Target, a eukaryotic glutaredoxin domain-containing protein: MGDCFSSGGGGEGSSGVSKEDAKKLVDDEIAGNKVVVFSKSYCPHCKKAKAALDSIGVEYKVIELDGRGDCDTIQDYLNQLTGARTVPRVFIDGKCIGGGSETVALKNSGELQKMIASTNPLPTKVEGAEEEGGGGGGGLHHD

Starting antibody Fv: VH: QITLKESGPTLVKPTQTLTLTCTFSGFSPDDDVNDDSWIRQPPGKALEWLALIDYNDKKSNNPSLKSRLTVTKDTSKNQVVLTMTNMDPVDTATYYCARLDLLDIKEYWGQGTLVTVSS VL: DIQMTQSPSSLSTSVGDRVTITCRASQGIDNALAWYQQKPGKAPKLLIYEASTLQSGVASRFSGSGSGTDFTFTISSLQPEDVATYFCQQDRLGTYTFGQGTKLEIK

Co-folded model of the target and the binder:
């Protein structure tokens, strides 16, 4: 129960927003940054996840979804990718660790610190996401 | 045991600067992931948010009060300070501080202090 | 600034009745809305955040709904201890705007 609810009600497509563009955005961000938080700025569970990361001195990339035209499309892709549509969605080394409650639990156990400390070379570009567009399937997922 | 206490003058004159201090008690010294806010309420009227300072010292002020507001935090004293310039009788209100504990998503409020602005 | 308009401004009704209070935002705020209860002489108490999420320990007779600009707060069966003034608050984009309040009394 650490996640904010989506404001999307109808479920019809965001017809002006490409699913491929949302997929590319998400895949590029999670491959290009060690820690990424998909968030809504007012969501207390998103603040909770950010606070847990901040408490151990972690730099992380925030993608604020509130106010974006592609918010629902991004959340739909996050649901496909992780099994949950809700924010926050937190990624370390391309792997979803969950939402706010999971992030706090990992911090309290010491595992979050270990995940952050582990060395993983960041690619100059997202190999799986870029190669999907260029001729390679999206097998580059840092799980 | 957890308490928030507003302190400062209860009577100020027009044009003076108000300084209020919120002192937090009962929180662990290591419990520093909080959002702290100031809110006021004129007698018999609605609540009005004034300012917020987050756990990273990032500040937000009510835009209708423009640059009259300054909020600062002193973690070593467990205090948050509000400064409000150019006070006017319409600023007469009960002033509250509040804390949102971001790990528990729990909100704590002080008892409030009435500040009267008059000649 | 985002203006928050509550309706009605006051309400007097009987124990056991269903109470409905509405809040309208002057522009879309997604579900970034909270409901507060304030009893006389006391600081406000948060009841509901994100339009519909009850705070831990809040009685289940309280509920909220809505998104965008139109929001509703409901007490399913009014109890004597629910006499208070109720405020909505938007918290989108780092600003916080309260409605003018709804004073609830029991006949």
């Amino acid at each position: 129960m650490g996640d904010c609810f989506s404001s999307g009600g109808g479920g019809e497509g965001s017809s002006g927003v490409s699913k491929e563009d949302a997929k590319k955005l998400v895949d590029d961000e999670i491959a290009g940054n060690k820690v990424v938080v998909f968030s809504k700025s007012y969501c207390p569970h998103c603040k909770k996840a950010k606070a847990a990361l901040d408490s151990i001195g972690v730099e992380y990339k925030v993608i604020e979804l509130d106010g974006r035209g592609d918010c629902d499309t991004i959340q739909d892709y996050l649901n496909q990718l992780t099994g949950a549509r809700t924010v926050p969605r937190v990624f370390i080394d391309g792997k979803c660790i969950g939402g706010g409650s999971e992030t706090v639990a990992l911090k309290n156990s010491g595992e979050l610190q270990k995940m952050i400390a582990s060395t993983n070379p960041l690619p100059t570009k997202v190999e799986g996401a870029e190669e999907e567009g260029g001729g390679g399937g999206g097998g580059l997922h840092h799980d | 045991q957890i308490t928030l206490k507003e302190s400062g003058p209860t009577l100020v004159k027009p044009t003076q600067t108000l300084t209020l201090t919120c002192t937090f008690s009962g929180f662990s010294p290591d419990d520093d992931v909080n959002d702290d806010s100031w809110i006021r309420q004129p007698p018999g009227k609605a609540l009005e948010w004034l300012a917020l300072i987050d756990y990273n010292d990032k500040k937000s002020n009510n835009p209708s009060l423009k640059s009259r507001l300054t909020v600062t935090k002193d973690t070593s004293k467990n205090q948050v300070v509000l400064t409000m310039t150019n006070m006017d009788p319409v600023d007469t209100a009960t002033y509250y501080c509040a804390r949102l504990d971001l790990l528990d998503i729990k909100e704590y409020w002080g008892q409030g202090t009435l500040v009267t602005v008059s000649s | 600034d985002i203006q928050m308009t509550q309706s009605p401004s006051s309400l007097s009704t009987s124990v056991g009745d269903r109470v409905t209070i509405t809040c309208r935002a002057s522009q879309g705020i997604d579900n970034a809305l909270a409901w507060y209860q304030q009893k006389p002489g006391k600081a406000p108490k948060l009841l509901i955040y994100e339009a519909s999420t009850l705070q831990s320990g809040v009685a289940s007779r309280f509920s909220g709904s809505g998104s965008g600009t139109d929001f509703t707060f409901t007490i399913s069966s009014l109890q004597p201890e629910d006499v208070a003034t109720y405020f909505c608050q938007q918290d989108r984009l780092g600003t916080y705007t309260f409605g003018q309040g709804t004073k609830l009394e029991i006949k």

Binder residues carry H: (heavy chain) or L: (light chain) and are numbered sequentially along each chain; target residues have no prefix. At the start, the light chain gathers around the target's loop residue Tyr42 and nearby Pro44, while the heavy chain covers the helical stretch from Pro44 to Asp54. Every structure and binding effect here is computed, not measured.

## Variant 1: H:L102A

Problem: Relative to the starting design, is H:L102A predicted to bind more tightly or more loosely?

Solution: Far more loosely. In CDR-H3, H:Leu102 rests against Lys47; with alanine, no reliable pose emerges. Leucine probably supplies a nonpolar surface that a methyl group cannot replace.

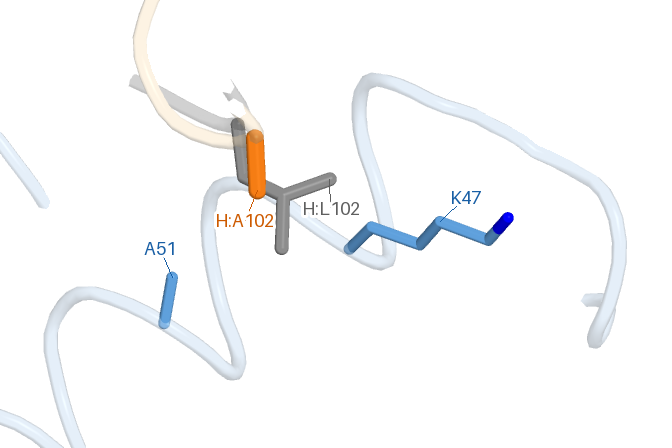
H:L102A beside Lys47 and Ala51, with the old side chain gray, the new one orange and target residues blue. Throughout, dashed lines are the polar contacts of just the one model drawn; the text goes by what most predictions agree on, which may be fewer bonds.

## Variant 2: L:A32S

Problem: What verdict would you give L:A32S?

Solution: Very unfavourable; predicted binding falls sharply. L:Ala32 in CDR-L1 lies against Tyr42, and the serine variant has no dependable pose. A hydroxyl may be poorly tolerated against the aromatic ring.

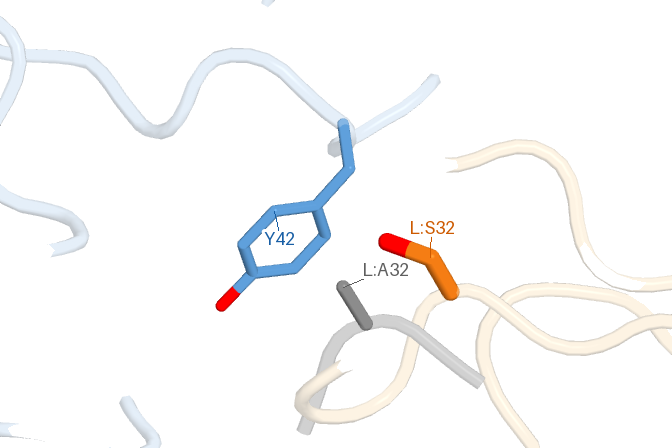
L:A32S beside the target's Tyr42.

## Variant 3: L:D91Q

Problem: Quick check on L:D91Q: gain, loss, or wash?

Solution: A predicted gain, making this the current lead. Both side chains only graze Tyr42 from CDR-L3. Elsewhere, H:Tyr55 gains a hydrogen bond to the Ala51 backbone, and L:Asp30 leaves Tyr42. Removing a charge near the ring may help, though the local contacts offer no explanation.

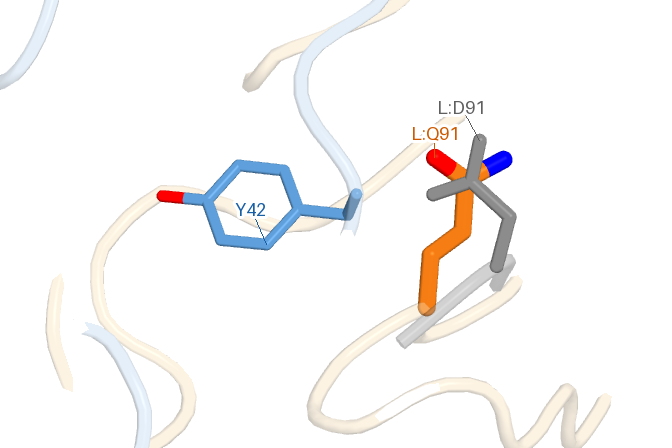
L:D91Q near the target's Tyr42.

## Variant 4: H:L102A

Problem: With L:Gln91 in place, does H:L102A compromise binding?

Solution: Yes, predicted binding is compromised. Leucine here presses on Pro44 and Lys47, whereas alanine only brushes these and Lys48. H:Asp35 picks up packing against Lys47, apparently too little to replace leucine's reach.

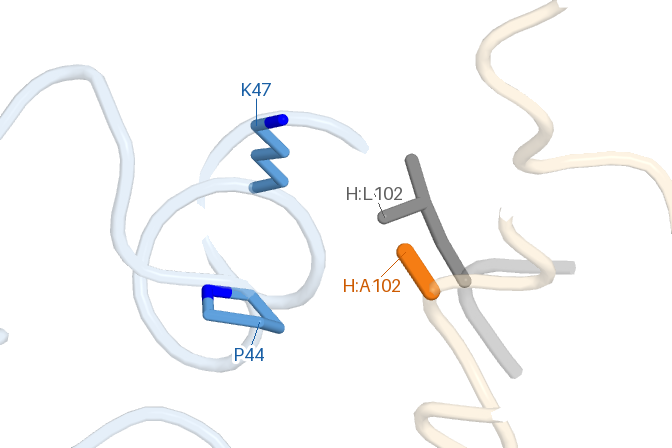
H:L102A with the target's Pro44 and Lys47.

## Variant 5: H:L102Q/L:Q91W

Problem: Is H:L102Q/L:Q91W a tighter or a looser binder than the current lead?

Solution: Far looser, by prediction, and without a reliable pose. A polar amide replaces the leucine on Pro44 and Lys47, while a bulky indole replaces the glutamine skimming Tyr42. Either mutation, or both, could be responsible.

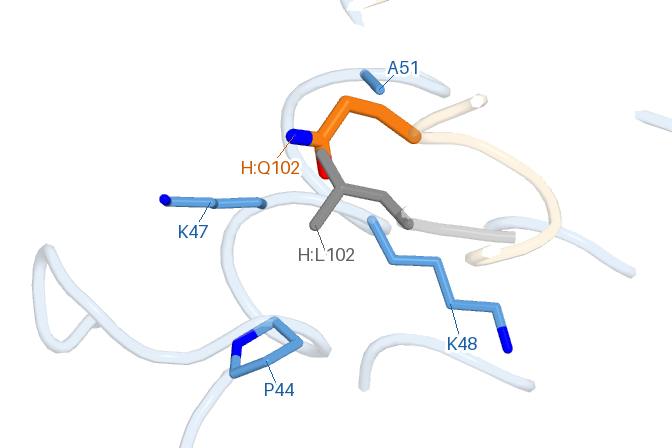
H:L102Q with the target's Pro44, Lys47, Lys48 and Ala51.

## Variant 6: L:N31K

Problem: How would you judge L:N31K?

Solution: Favourable; predicted binding goes up, and the mutation joins the current lead. The CDR-L1 asparagine hydrogen-bonds to Tyr42, which lysine scarcely reaches. However, the pose shifts, bringing H:Leu103 onto Lys48 and L:Asp30 back onto Tyr42. The benefit may come from this resettling.

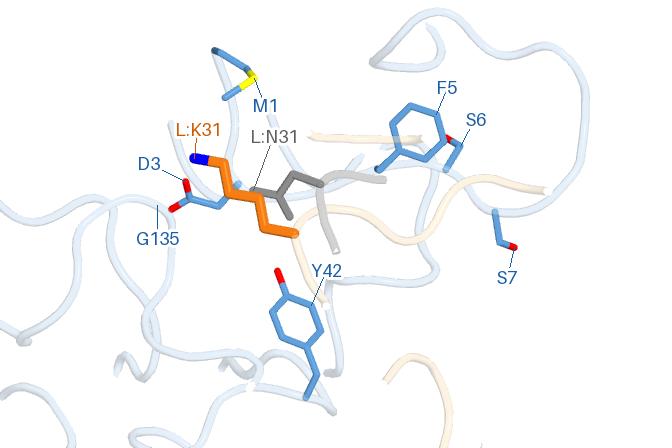
L:N31K with target residues including Asp3, Phe5 and Tyr42.

## Variant 7: L:I29F

Problem: Is L:I29F a gain, a loss, or a wash?

Solution: A predicted wash, so isoleucine stays. The pose shifts, but neither side chain at this CDR-L1 position keeps contact with the target, which may explain why the larger ring matters little.

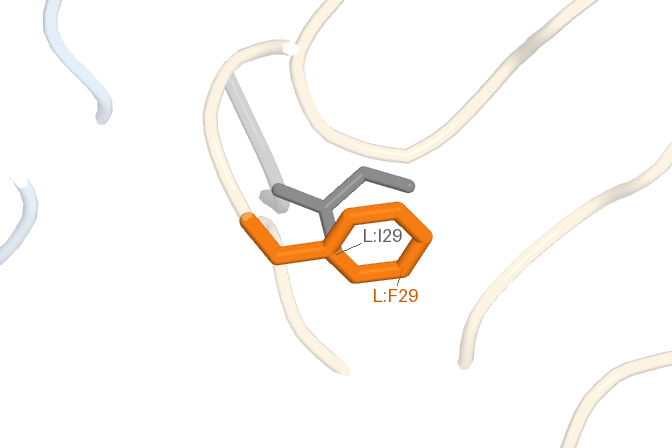
L:I29F, with no target residue close enough to draw.

## Variant 8: H:I105Y

Problem: Tell me whether H:I105Y compromises binding.

Solution: Yes, modelled binding weakens. H:Ile105 in CDR-H3 fits against Pro44 and His45; tyrosine meets Pro44 and Lys48 in a different pose. Its long, flat ring may not fit where the compact, branched isoleucine does.

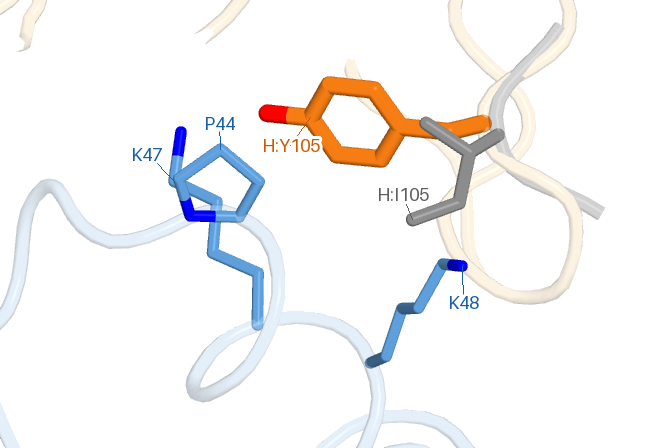
H:I105Y with the target's Pro44, Lys47 and Lys48, the old binder laid onto the new pose.

## Variant 9: H:D54E/L:G28H

Problem: What is your verdict on H:D54E/L:G28H?

Solution: Favourable; predicted binding rises, and both mutations enter the current lead. Neither original residue holds a target contact. In CDR-H2, H:Glu54, one methylene longer than aspartate, forms a salt bridge with Lys47, while L:His28 in CDR-L1 leans on Phe5.

As the pose shifts, H:Tyr55 settles against Lys47, and L:Asp30 and L:Arg92 against Asp66. H:Tyr55 and H:Asn56 lose their hydrogen bonds to the target's Asp54, and H:Tyr55 also loses its bond to the Ala51 backbone. Neither mutation can be credited alone.

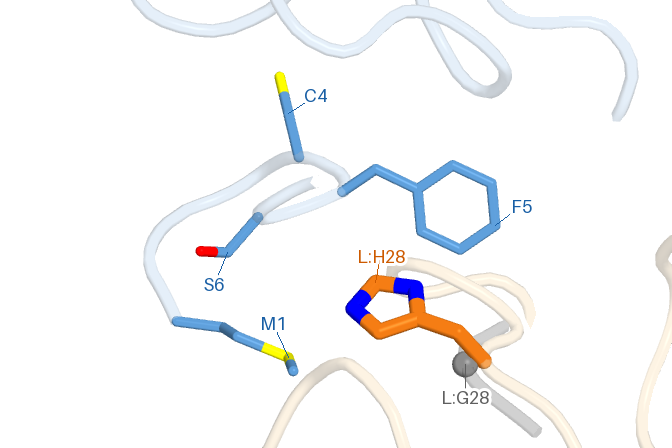
L:G28H with the target's Met1, Cys4, Phe5 and Ser6.

## Variant 10: L:E50S

Problem: Quick check on L:E50S: gain, loss, or wash?

Solution: A computed wash, so glutamate stays. L:Glu50 in CDR-L2 lies across Tyr42, Cys43 and Pro44; serine merely grazes Tyr42 and Pro44. Meanwhile H:Leu100 meets Pro44 and L:Tyr49 hydrogen-bonds to His45, perhaps offsetting the loss.

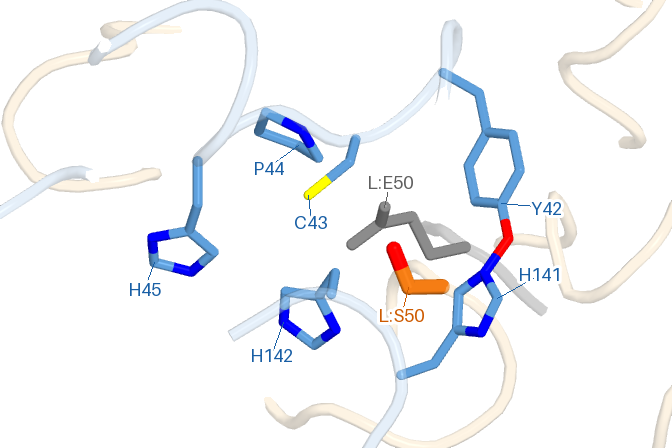
L:E50S with target residues including Tyr42, Cys43, Pro44 and His45.

## Variant 11: L:D30V/L:Q91I

Problem: Does L:D30V/L:Q91I compromise binding?

Solution: No, predicted binding is about the same, and the current lead stands. Valine keeps aspartate's packing on Tyr42 but loses its hydrogen bond there, its Lys40 salt bridge and its Asp66 contact. L:Arg92 also stops packing against Asp66. L:Ile91 engages Tyr42 more fully than glutamine, so nonpolar gains may balance polar losses.

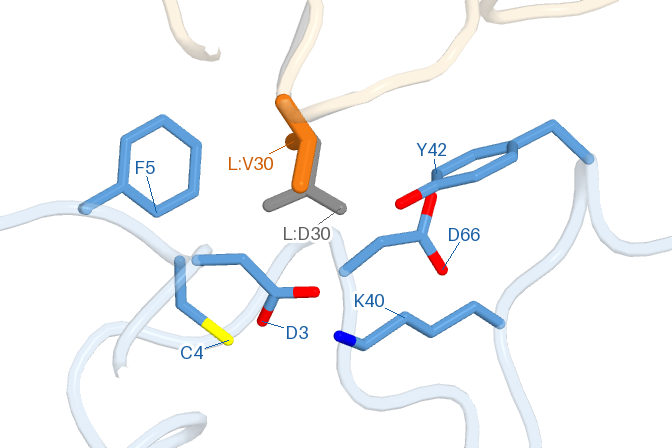
L:D30V with target residues including Lys40, Tyr42 and Asp66.

## Variant 12: H:L102K

Problem: Relative to the current lead, is H:L102K tighter or looser?

Solution: Much looser in the prediction. Lysine keeps leucine's contact with Lys47 but loses Pro44. Both H:Asp35 and H:Glu54 lose their salt bridges to Lys47, H:Tyr55 trades Lys47 for the target's Asp54, and H:Leu103 picks up Ala51. A second positive charge beside Lys47 plausibly disrupts this network.

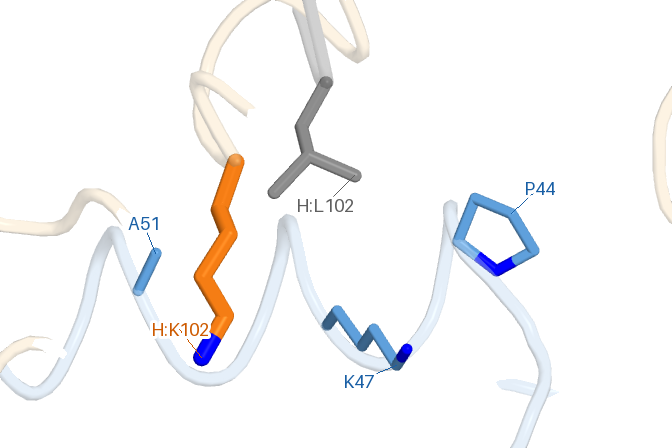
H:L102K with the target's Pro44, Lys47 and Ala51.

## Variant 13: L:A32V

Problem: What verdict does L:A32V earn?

Solution: Unfavourable; computed binding goes down. Valine touches Tyr42 as alanine does, but L:Asp30 loses its Lys40 salt bridge and both its hydrogen bond and packing with Tyr42. Together with the serine result, this suggests little room for more than a methyl group.

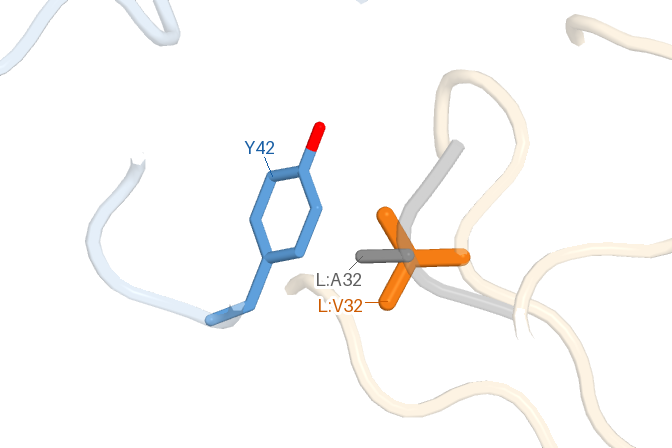
L:A32V beside the target's Tyr42.

## Variant 14: H:I105F

Problem: And H:I105F: gain, loss, or wash?

Solution: A predicted loss. Phenylalanine keeps isoleucine's contacts with Pro44 and His45 and adds Lys48, but H:Leu103 loses its hold on Lys48. Since tyrosine also fares worse, ring shape or bulk is a likelier problem than the hydroxyl.

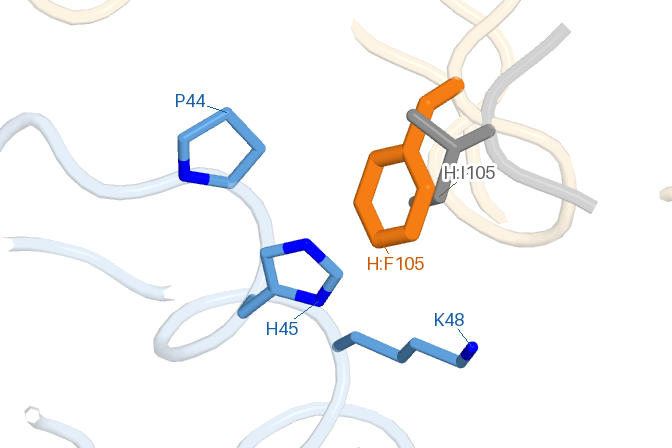
H:I105F with the target's Pro44, His45 and Lys48.

## What the target wants

The best design is variant 9, which carries H:D54E/L:G28H/L:N31K/L:D91Q and is predicted to bind far better than the start.

Its sequence: VH: QITLKESGPTLVKPTQTLTLTCTFSGFSPDDDVNDDSWIRQPPGKALEWLALIEYNDKKSNNPSLKSRLTVTKDTSKNQVVLTMTNMDPVDTATYYCARLDLLDIKEYWGQGTLVTVSS VL: DIQMTQSPSSLSTSVGDRVTITCRASQHIDKALAWYQQKPGKAPKLLIYEASTLQSGVASRFSGSGSGTDFTFTISSLQPEDVATYFCQQQRLGTYTFGQGTKLEIK

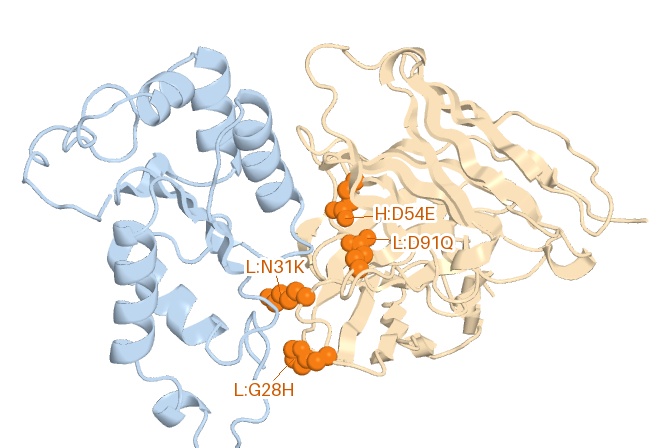
The whole final complex, with the target pale blue, the binder pale orange and side chains that differ from the start as orange spheres.

Along the helix, the predictions favour aliphatic side chains: H:Leu102 on Pro44 and Lys47, and H:Ile105 on Pro44 and His45. Acidic H:Asp35 and H:Glu54 pair with Lys47, while H:Tyr55 and H:Leu103 add packing nearby.

Around Tyr42, they favour a small, nonpolar L:Ala32, glutamine over aspartate at L:91, and L:Lys31, which in the final complex makes a backbone hydrogen bond to Tyr42 and a salt bridge with Asp3. L:His28, L:Asp30 and L:Arg92 extend the interface to Phe5, Lys40 and Asp66. Positions L:29 and L:50 tolerate the substitutions tried, as do L:30 and L:91 when changed together.

The predictions argue against a shortened or positively charged side chain at H:102, aromatic rings at H:105, and enlarging L:Ala32.